# A nanobody against an SP-RING domain

Our target is a metazoan protein containing an SP-RING-type domain, a fold related to the zinc-binding RING fingers, and we may be looking at only part of the full protein. The site is mostly loops, with a stretch of strand alongside. Our binder is a nanobody of 115 residues.

Here is the target: KRWFQSNNDDSIQQTGILVSLKCPITFKRIQLPARGADCKHIQCFDLQSYLQLNCDRGTWRCPVCNNSAQLEGLEVDQYIWGILSGVNNNKMEVEEITIDPSANWKAHSRETDEEASLSSF

And here is the starting design: QVQLQESGGGLVQAGGSLRLSCAVSGITVSDYIMYWYRQAPGKQRELVAIITISGYISYADSAKGRFTISRDNTKNTVYLQMDNLKPEDTAVYYCNAQGGPEQYWGQGTQVTVSS

In silico complex, binder last:
């Protein structure tokens, strides 16, 4: 029985973090990954989608953490942007990546026949 | 120790409804982005629904109008209400919690929709 493991993914998760490339606002692939300067999460939202969300009567609060994310404080995540640029330029069907503590990343692929170790994709 | 425990799965006829629960211990659900994923045999894992820390909710196109994610902070539990179920909804459903660099998965609950 595996009840004390919480699941096998828990021990594997300590070596890497699954990050979604989908915008939590639109559920579509992020084109330009943004966060507010005060955000403490890896998950990005799509910059243009965020601007559209706020263009009329927006509160200018991060849709992920609800911290203030005013226009002048928005930051593009250069690391995620590089990954997305590569994925987009190669027209890859990737919706998730795994990032390890050394900032290496790996795309989740259908070629993995099991829920792959986050460190070994 | 953090645990995410899914329940509420089972066998249901097409058109039926199920409510999945993800009972969480060791963390506070409102501090984490909560996701529901599903994986059918031989298919790639699919993100189905999101409820963010701020309470913002979004769904995959395949789930819009039929599924409802919710969070009960007093019970530290996330739900996925699934209505008008279809055979293509058959899968193992997993909840996932993500904060900063932290991420936790449940073990999954099987949902089987018969025609």
């Amino acid at each position: 029985k595996r009840w004390f493991q919480s699941n096998n993914d828990d021990s594997i998760q300590q070596t890497g973090i699954l990050v979604s490339l989908k915008c939590p606002i639109t559920f579509k692939r992020i084109q330009l990954p943004a966060r507010g300067a005060d955000c403490k999460h890896i998950q990005c939202f799509d910059l243009q989608s965020y601007l559209q969300l706020n263009c009329d009567r927006g509160t200018w609060r991060c849709p992920v953490c609800n911290n203030s994310a005013q226009l002048e404080g928005l930051e593009v995540d250069q690391y995620i942007w590089g990954i997305l640029s590569g994925v987009n330029n190669n027209k890859m069907e990737v919706e998730e990546i795994t990032i390890d503590p050394s900032a290496n990343w790996k795309a989740h692929s259908r070629e993995t026949d099991e829920e792959a170790s986050l460190s070994s994709f | 120790q953090v645990q995410l425990q899914e329940s509420g799965g089972g066998l249901v006829q097409a058109g039926g409804s199920l409510r999945l629960s993800c009972a969480v211990s060791g963390i506070t659900v409102s501090d984490y982005i909560m996701y529901w994923y599903r994986q059918a045999p031989g298919k790639q894992r699919e993100l189905v629904a999101i409820i963010t820390i701020s309470g913002y909710i979004s769904y995959a196109d395949s789930a819009k109008g039929r599924f409802t994610i919710s969070r009960d902070n007093t019970k530290n539990t996330v739900y996925l209400q699934m209505d008008n179920l279809k055979p293509e909804d058959t899968a193992v459903y997993y909840c996932n919690a993500q904060g900063g660099p932290e991420q936790y998965w449940g073990q999954g609950t099987q949902v089987t929709v018969s025609s």

Numbering runs sequentially along each chain, without an antibody scheme. Everything here is computational: both the structures and the verdicts are predictions, with no experiment behind them.

At the start, the binder's CDR2 lies across two target loops, one carrying P24 and F27, the other P63 to N66. CDR1 meets target Q43 and V64, while CDR3 and the framework gather around target L18. We compare each mutant with the best design so far, which I'll call the parent sequence.

## CDR2 and the two proline loops

We begin with I50M+S54G+Y104N, which is predicted to impair binding severely, so the parent sequence stays. Binder I50 rests against target P24 and F27, S54 hydrogen-bonds to the backbone of target P63 and V64, and Y104 only grazes target D10. The mutant has no reliable placement on the target. Glycine removes a hydroxyl and may loosen the loop, but we cannot separate that from the other changes.

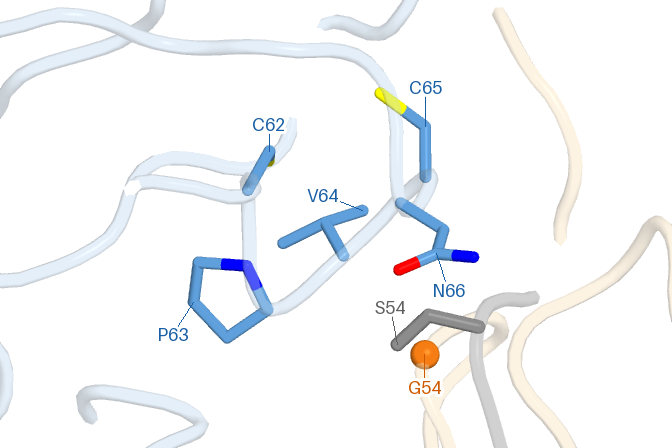
S54G beside target C62 to N66, with the old side chain in gray, the new one in orange and target residues in blue. The close-ups each come from a single predicted structure, whose polar contacts are dashed; the text goes by what most predictions agree on, which may be fewer bonds.

Next is S58E, and the predicted effect is strongly negative. Binder S58 makes a hydrogen bond to the backbone of target P24, and with glutamate the complex becomes uncertain. A longer, charged side chain is probably a poor substitute for a small hydroxyl so close to the target's main chain. We keep serine.

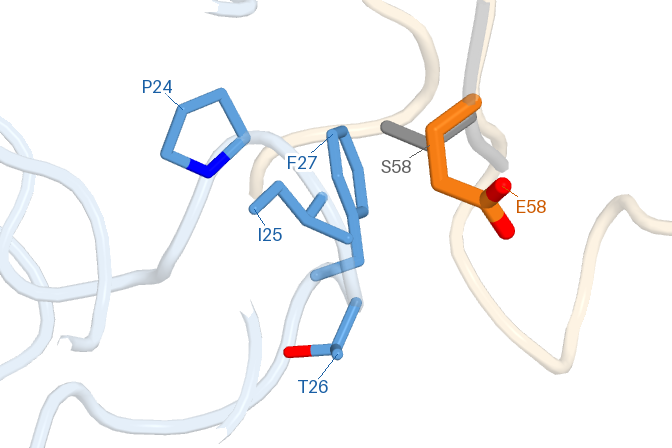
S58E with target P24, I25, T26 and F27.

## CDR3 and the neighbouring loop contacts

Q98M ranks better and becomes the parent sequence. Binder Q98 forms a hydrogen bond to the backbone of target L18; methionine gives that up and leans on target I42, as the nanobody settles into a somewhat different position. A flexible, nonpolar side chain seems to suit this patch of leucine and isoleucine, even at the cost of a hydrogen bond.

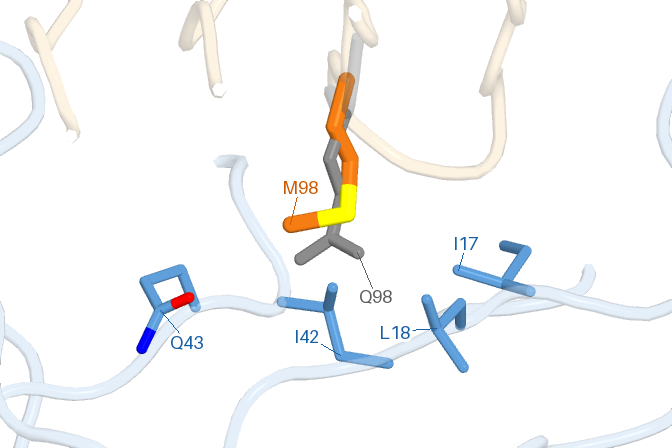
Q98M among target I17, L18, I42 and Q43.

With T52S+S58T, the design ranks far worse, and we discard both changes. Binder T52 bonds to the backbone of target P63 and sits against P63 and V64, while S58 holds the backbone of target P24. Both positions keep a hydroxyl, yet no dependable complex emerges. Losing a methyl at 52 could weaken packing, and adding one at 58 could crowd the bond.

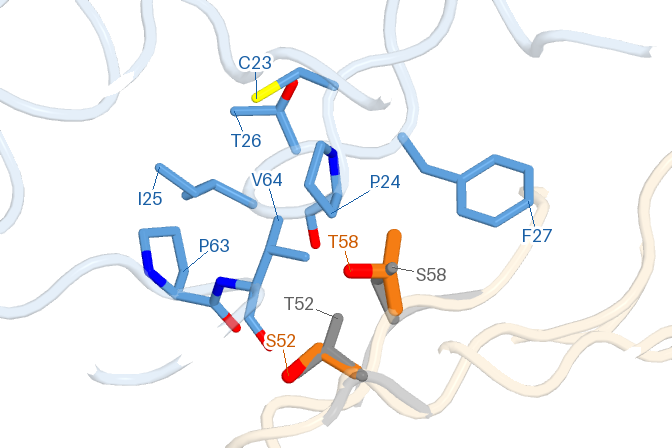
T52S+S58T, overlaid on the parent's pose, with target P24, F27, P63 and V64.

For G99W+E102I, the predicted effect is large and negative, so neither is kept. Binder G99 just brushes target H41 and I42, and E102 has no consistent partner. The mutant cannot be placed with confidence. Tryptophan may need room or a backbone shape that is unavailable here, but the old contacts say little about the cause.

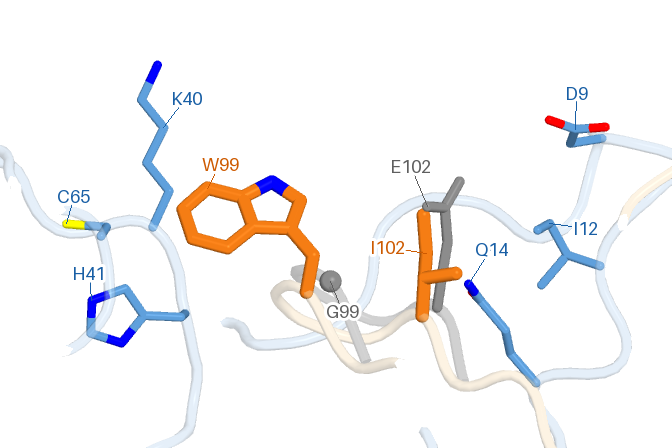
G99W+E102I near target Q14, K40, H41 and C65.

Y56V+P101Y is predicted to improve binding, and we carry both forward. Binder Y56 spans target P24, I25 and P63, whereas valine keeps only P63. At binder position 101, proline skims target W3 and I17, and tyrosine lies against target I42. The nanobody also repositions: its S58 now touches target F27, and its G100 makes a main-chain hydrogen bond with target I42. The benefit may come from this overall reseating, and neither change can claim it alone.

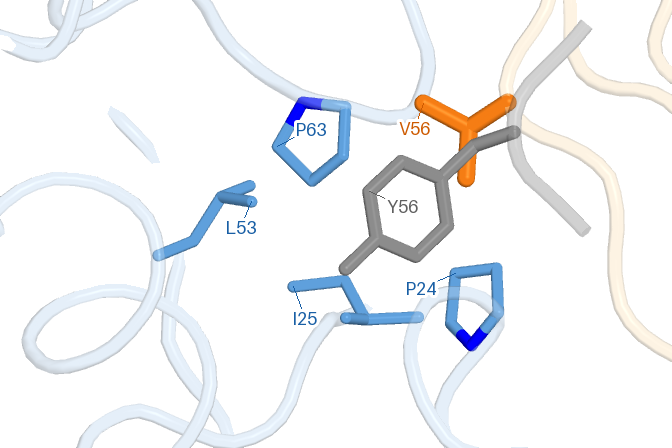
Y56V with target P24, I25, L53 and P63.

Now take I53W+E102T, which ranks much worse and leaves the parent sequence in place. Binder I53 pairs its backbone with that of target V64 and rests its side chain on C65; E102 still has no steady partner. No convincing arrangement is found for the mutant. Tryptophan could be too bulky beside that target loop, although the change at 102 may also matter.

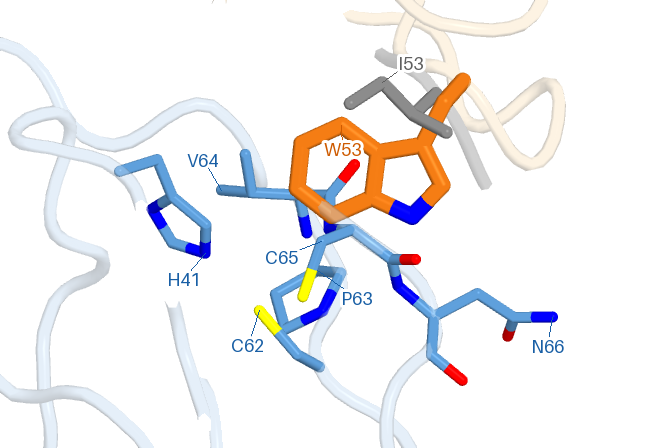
I53W, overlaid on the parent's pose, beside target H41 and C62 to N66.

## The target's strand and the K40 loop

Y101P+Q103D is predicted to impair binding sharply, and we drop it. Binder Y101 covers target I42, while Q103 lies along target I17 and L18 and bonds to the L18 backbone. The mutant's position is unresolved. Proline removes the aromatic contact, and aspartate brings a shorter, charged group to a nonpolar stretch, so either could be costly.

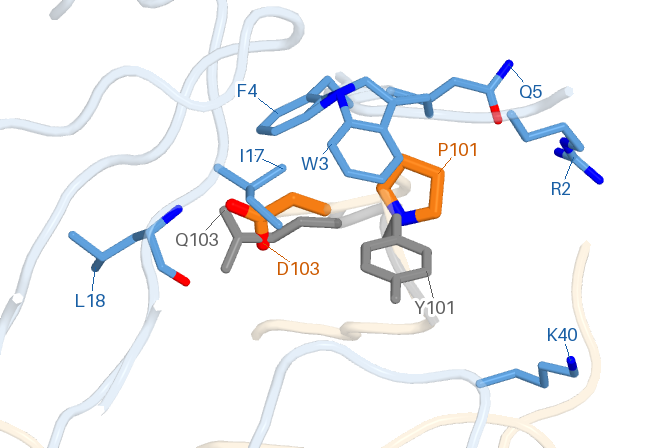
Y101P+Q103D, overlaid on the parent's pose, with target W3, I17, L18 and K40.

For Y59K+G100N+Y101R, the predicted effect is positive, and this is our new parent sequence. Binder position 59 only grazes target F27, before and after. At binder position 100, glycine's backbone bond to target I42 gives way to asparagine resting against target K40. Arginine at 101 leaves target I42 and makes only faint contact with I17. These contacts do not really explain the gain.

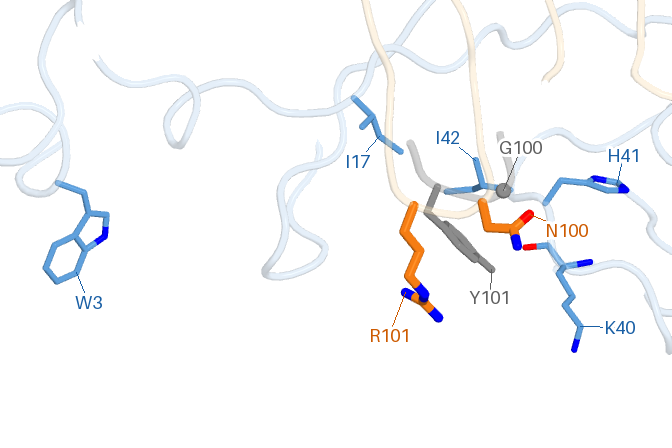
G100N+Y101R with target W3, I17, K40, H41 and I42.

I33F+R101F ranks far below its parent, so we set it aside. Binder I33, in CDR1, nestles against target Q43 and V64, while R101 hardly reaches target I17. The mutant has no trustworthy docking position. Since an aromatic residue has already been tolerated at 101, I suspect crowding by the ring at 33, though that change is not tested alone.

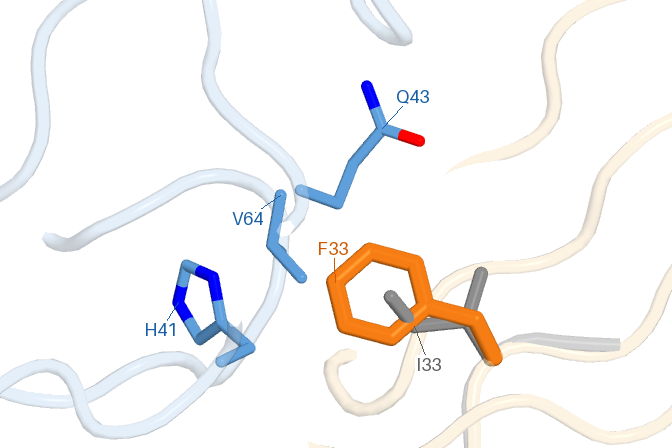
I33F, overlaid on the parent's pose, with target H41, Q43 and V64.

Then we have Y35P+M98H+N100G, with a strongly negative predicted effect; none of it goes forward. Binder Y35 hydrogen-bonds to target Q43, M98 now lies against target V19, and N100 meets target K40. The modelled complex loses definition. Proline removes the bonding hydroxyl and could distort the nanobody's strand, while histidine makes position 98 polar again. Glycine at 100 is less suspect, because earlier parents carry it.

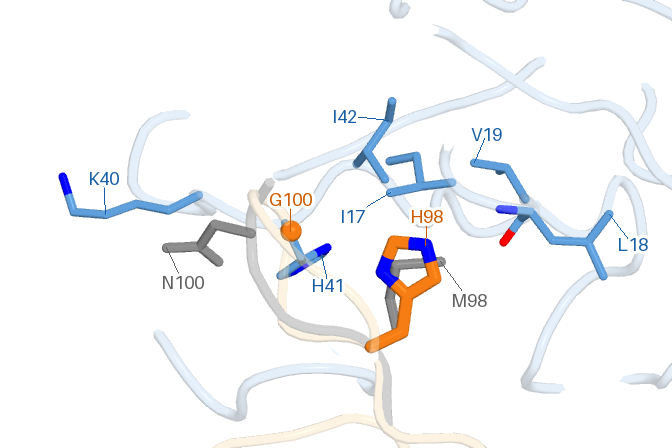
M98H+N100G, overlaid on the parent's pose, with target I17 to V19 and K40 to I42.

## Around target V64 and F27

I53S+S54A is predicted to improve binding, and the parent sequence takes both changes. Binder position 53 loses its contact with target C65. Position 54 loses its hydrogen bond to target P63, but alanine sits against both P63 and N66. Both binder residues keep their main-chain bonds to target V64, and binder N100 gains contact with target H41. My reading is that the backbone pairing is what counts, and these small side chains accommodate it.

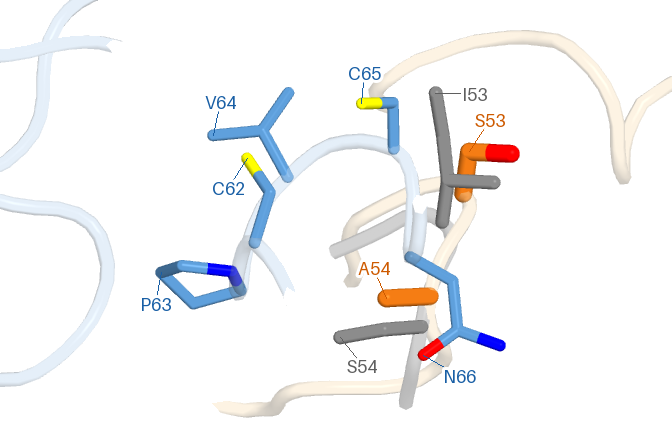
I53S+S54A alongside target C62 to N66.

With A54V+S58Q+R101I, predicted binding is greatly impaired, and the parent sequence stands. Binder A54 fits against target P63 and N66, S58 touches target P24 and F27, and R101 skims target R2, W3 and I17. We get no credible placement for the mutant. Two small, closely fitted residues grow at once, so crowding is a plausible cause.

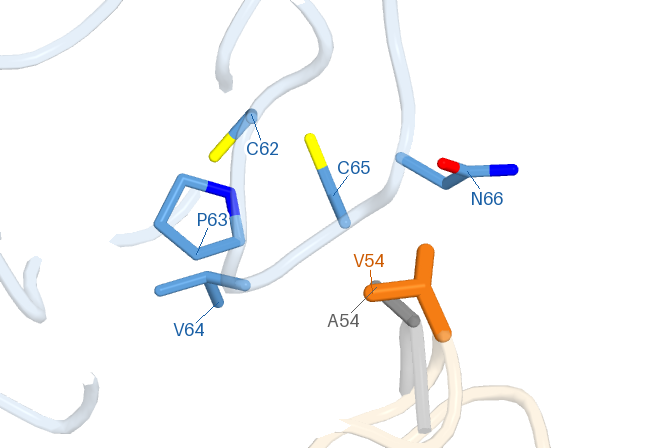
A54V, overlaid on the parent's pose, beside target C62 to N66.

I50T+S58R+R101K also ranks far worse and is dropped. Binder I50 and S58 both touch target F27, S58 also bonds to the P24 backbone, and R101 remains peripheral. Where the mutant sits is unclear. Threonine offers the target's ring less nonpolar surface and arginine is much longer than serine; either seems a likelier cause than the conservative change at 101.

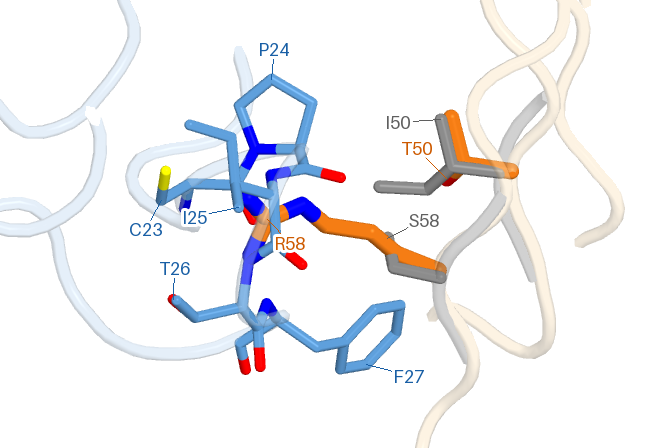
I50T+S58R, overlaid on the parent's pose, with target C23 to F27.

For S58A+N100T+R101E, the predicted effect is heavily negative, so we stay with the parent sequence. Alanine cannot make binder S58's side-chain bond to target P24. Threonine alters the residue lying against target K40 and H41, and glutamate reverses the charge at binder position 101. No firm complex results. Alanine should fit at 58, so the hydroxyl itself may matter, but the CDR3 changes cloud that inference.

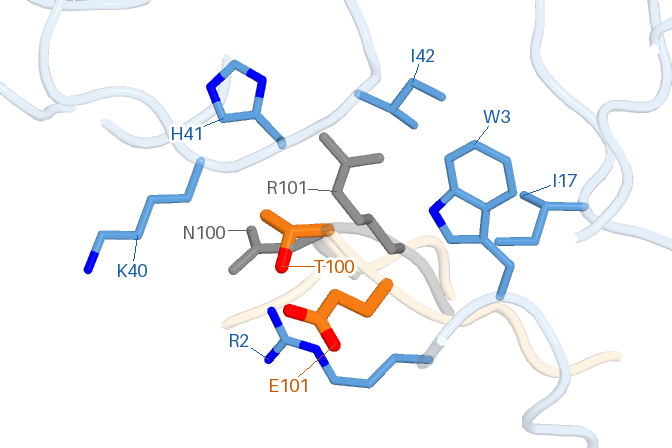
N100T+R101E, overlaid on the parent's pose, with target W3, I17, K40 and H41.

S58Y, on its own, ranks much worse, and serine stays. In the parent, binder S58 bonds to the backbone of target P24 and touches F27; with tyrosine, the binding arrangement is no longer well defined. You might hope for ring stacking with target F27, but the ring probably lacks room and carries its hydroxyl too far out to replace serine's.

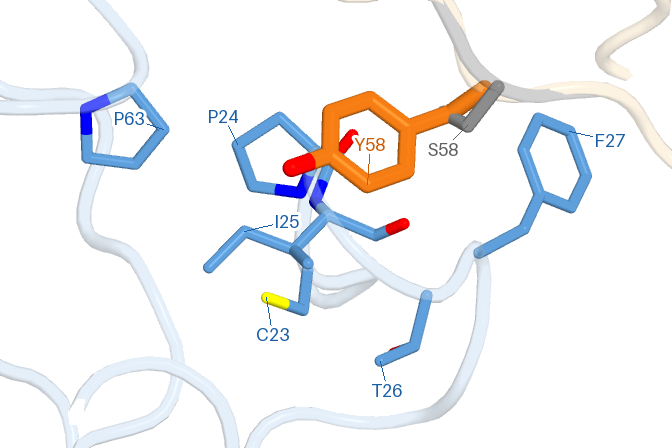
S58Y, overlaid on the parent's pose, with target C23 to F27 and P63.

## The interface as a whole

The best design is the parent sequence that emerges from I53S+S54A. It carries I53S+S54A+Y56V+Y59K+Q98M+G100N+P101R, ranks far better than the start, and has a confidently predicted interface.

Its sequence is: QVQLQESGGGLVQAGGSLRLSCAVSGITVSDYIMYWYRQAPGKQRELVAIITSAGVISKADSAKGRFTISRDNTKNTVYLQMDNLKPEDTAVYYCNAMGNREQYWGQGTQVTVSS

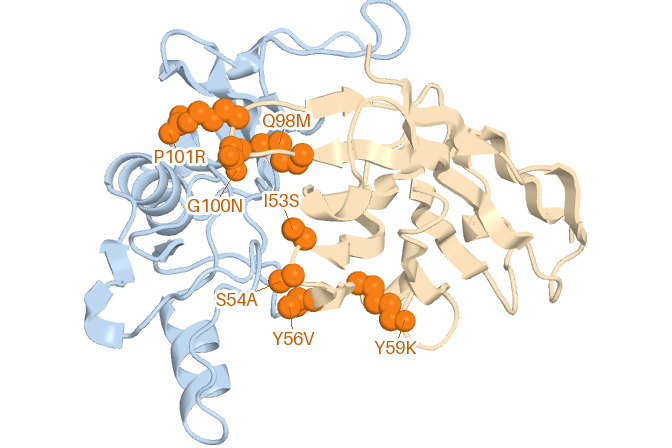
The whole final complex, with the target in pale blue, the binder in pale orange and side chains that differ from the start as orange spheres.

So what do the predictions favor against this target? Along its P63 to N66 loop, they favor a compact CDR2: T52 bonding to the P63 backbone, small S53 and A54 pairing with the V64 backbone, and V56 against P63. At target P24 they favor serine at binder position 58, with I50, L47 and A60 supplying nonpolar cover for target F27.

Around target I17 and L18, the model favors mostly nonpolar contact. Binder M98 ends up against I17, framework Y37 and W105 meet L18, and Q103 adds a hydrogen bond to its backbone. Binder I33 and Y35 hold target Q43, and N100 lies against target K40 and H41. Binder R45 forms a salt bridge with target E96, though the framework contacts from L47, A60, Y37, W105 and R45 go untested.

Above all, the predictions argue against replacing binder S58: every mutant that does so ranks far worse, including two where it is the only change. More tentatively, since these changes come in combinations, avoid added bulk at binder positions 33, 53, 54 and 99, proline at 35, and aspartate at 103. The predicted preference is for small residues where the two backbones meet, and nonpolar side chains over the target's hydrophobic patches.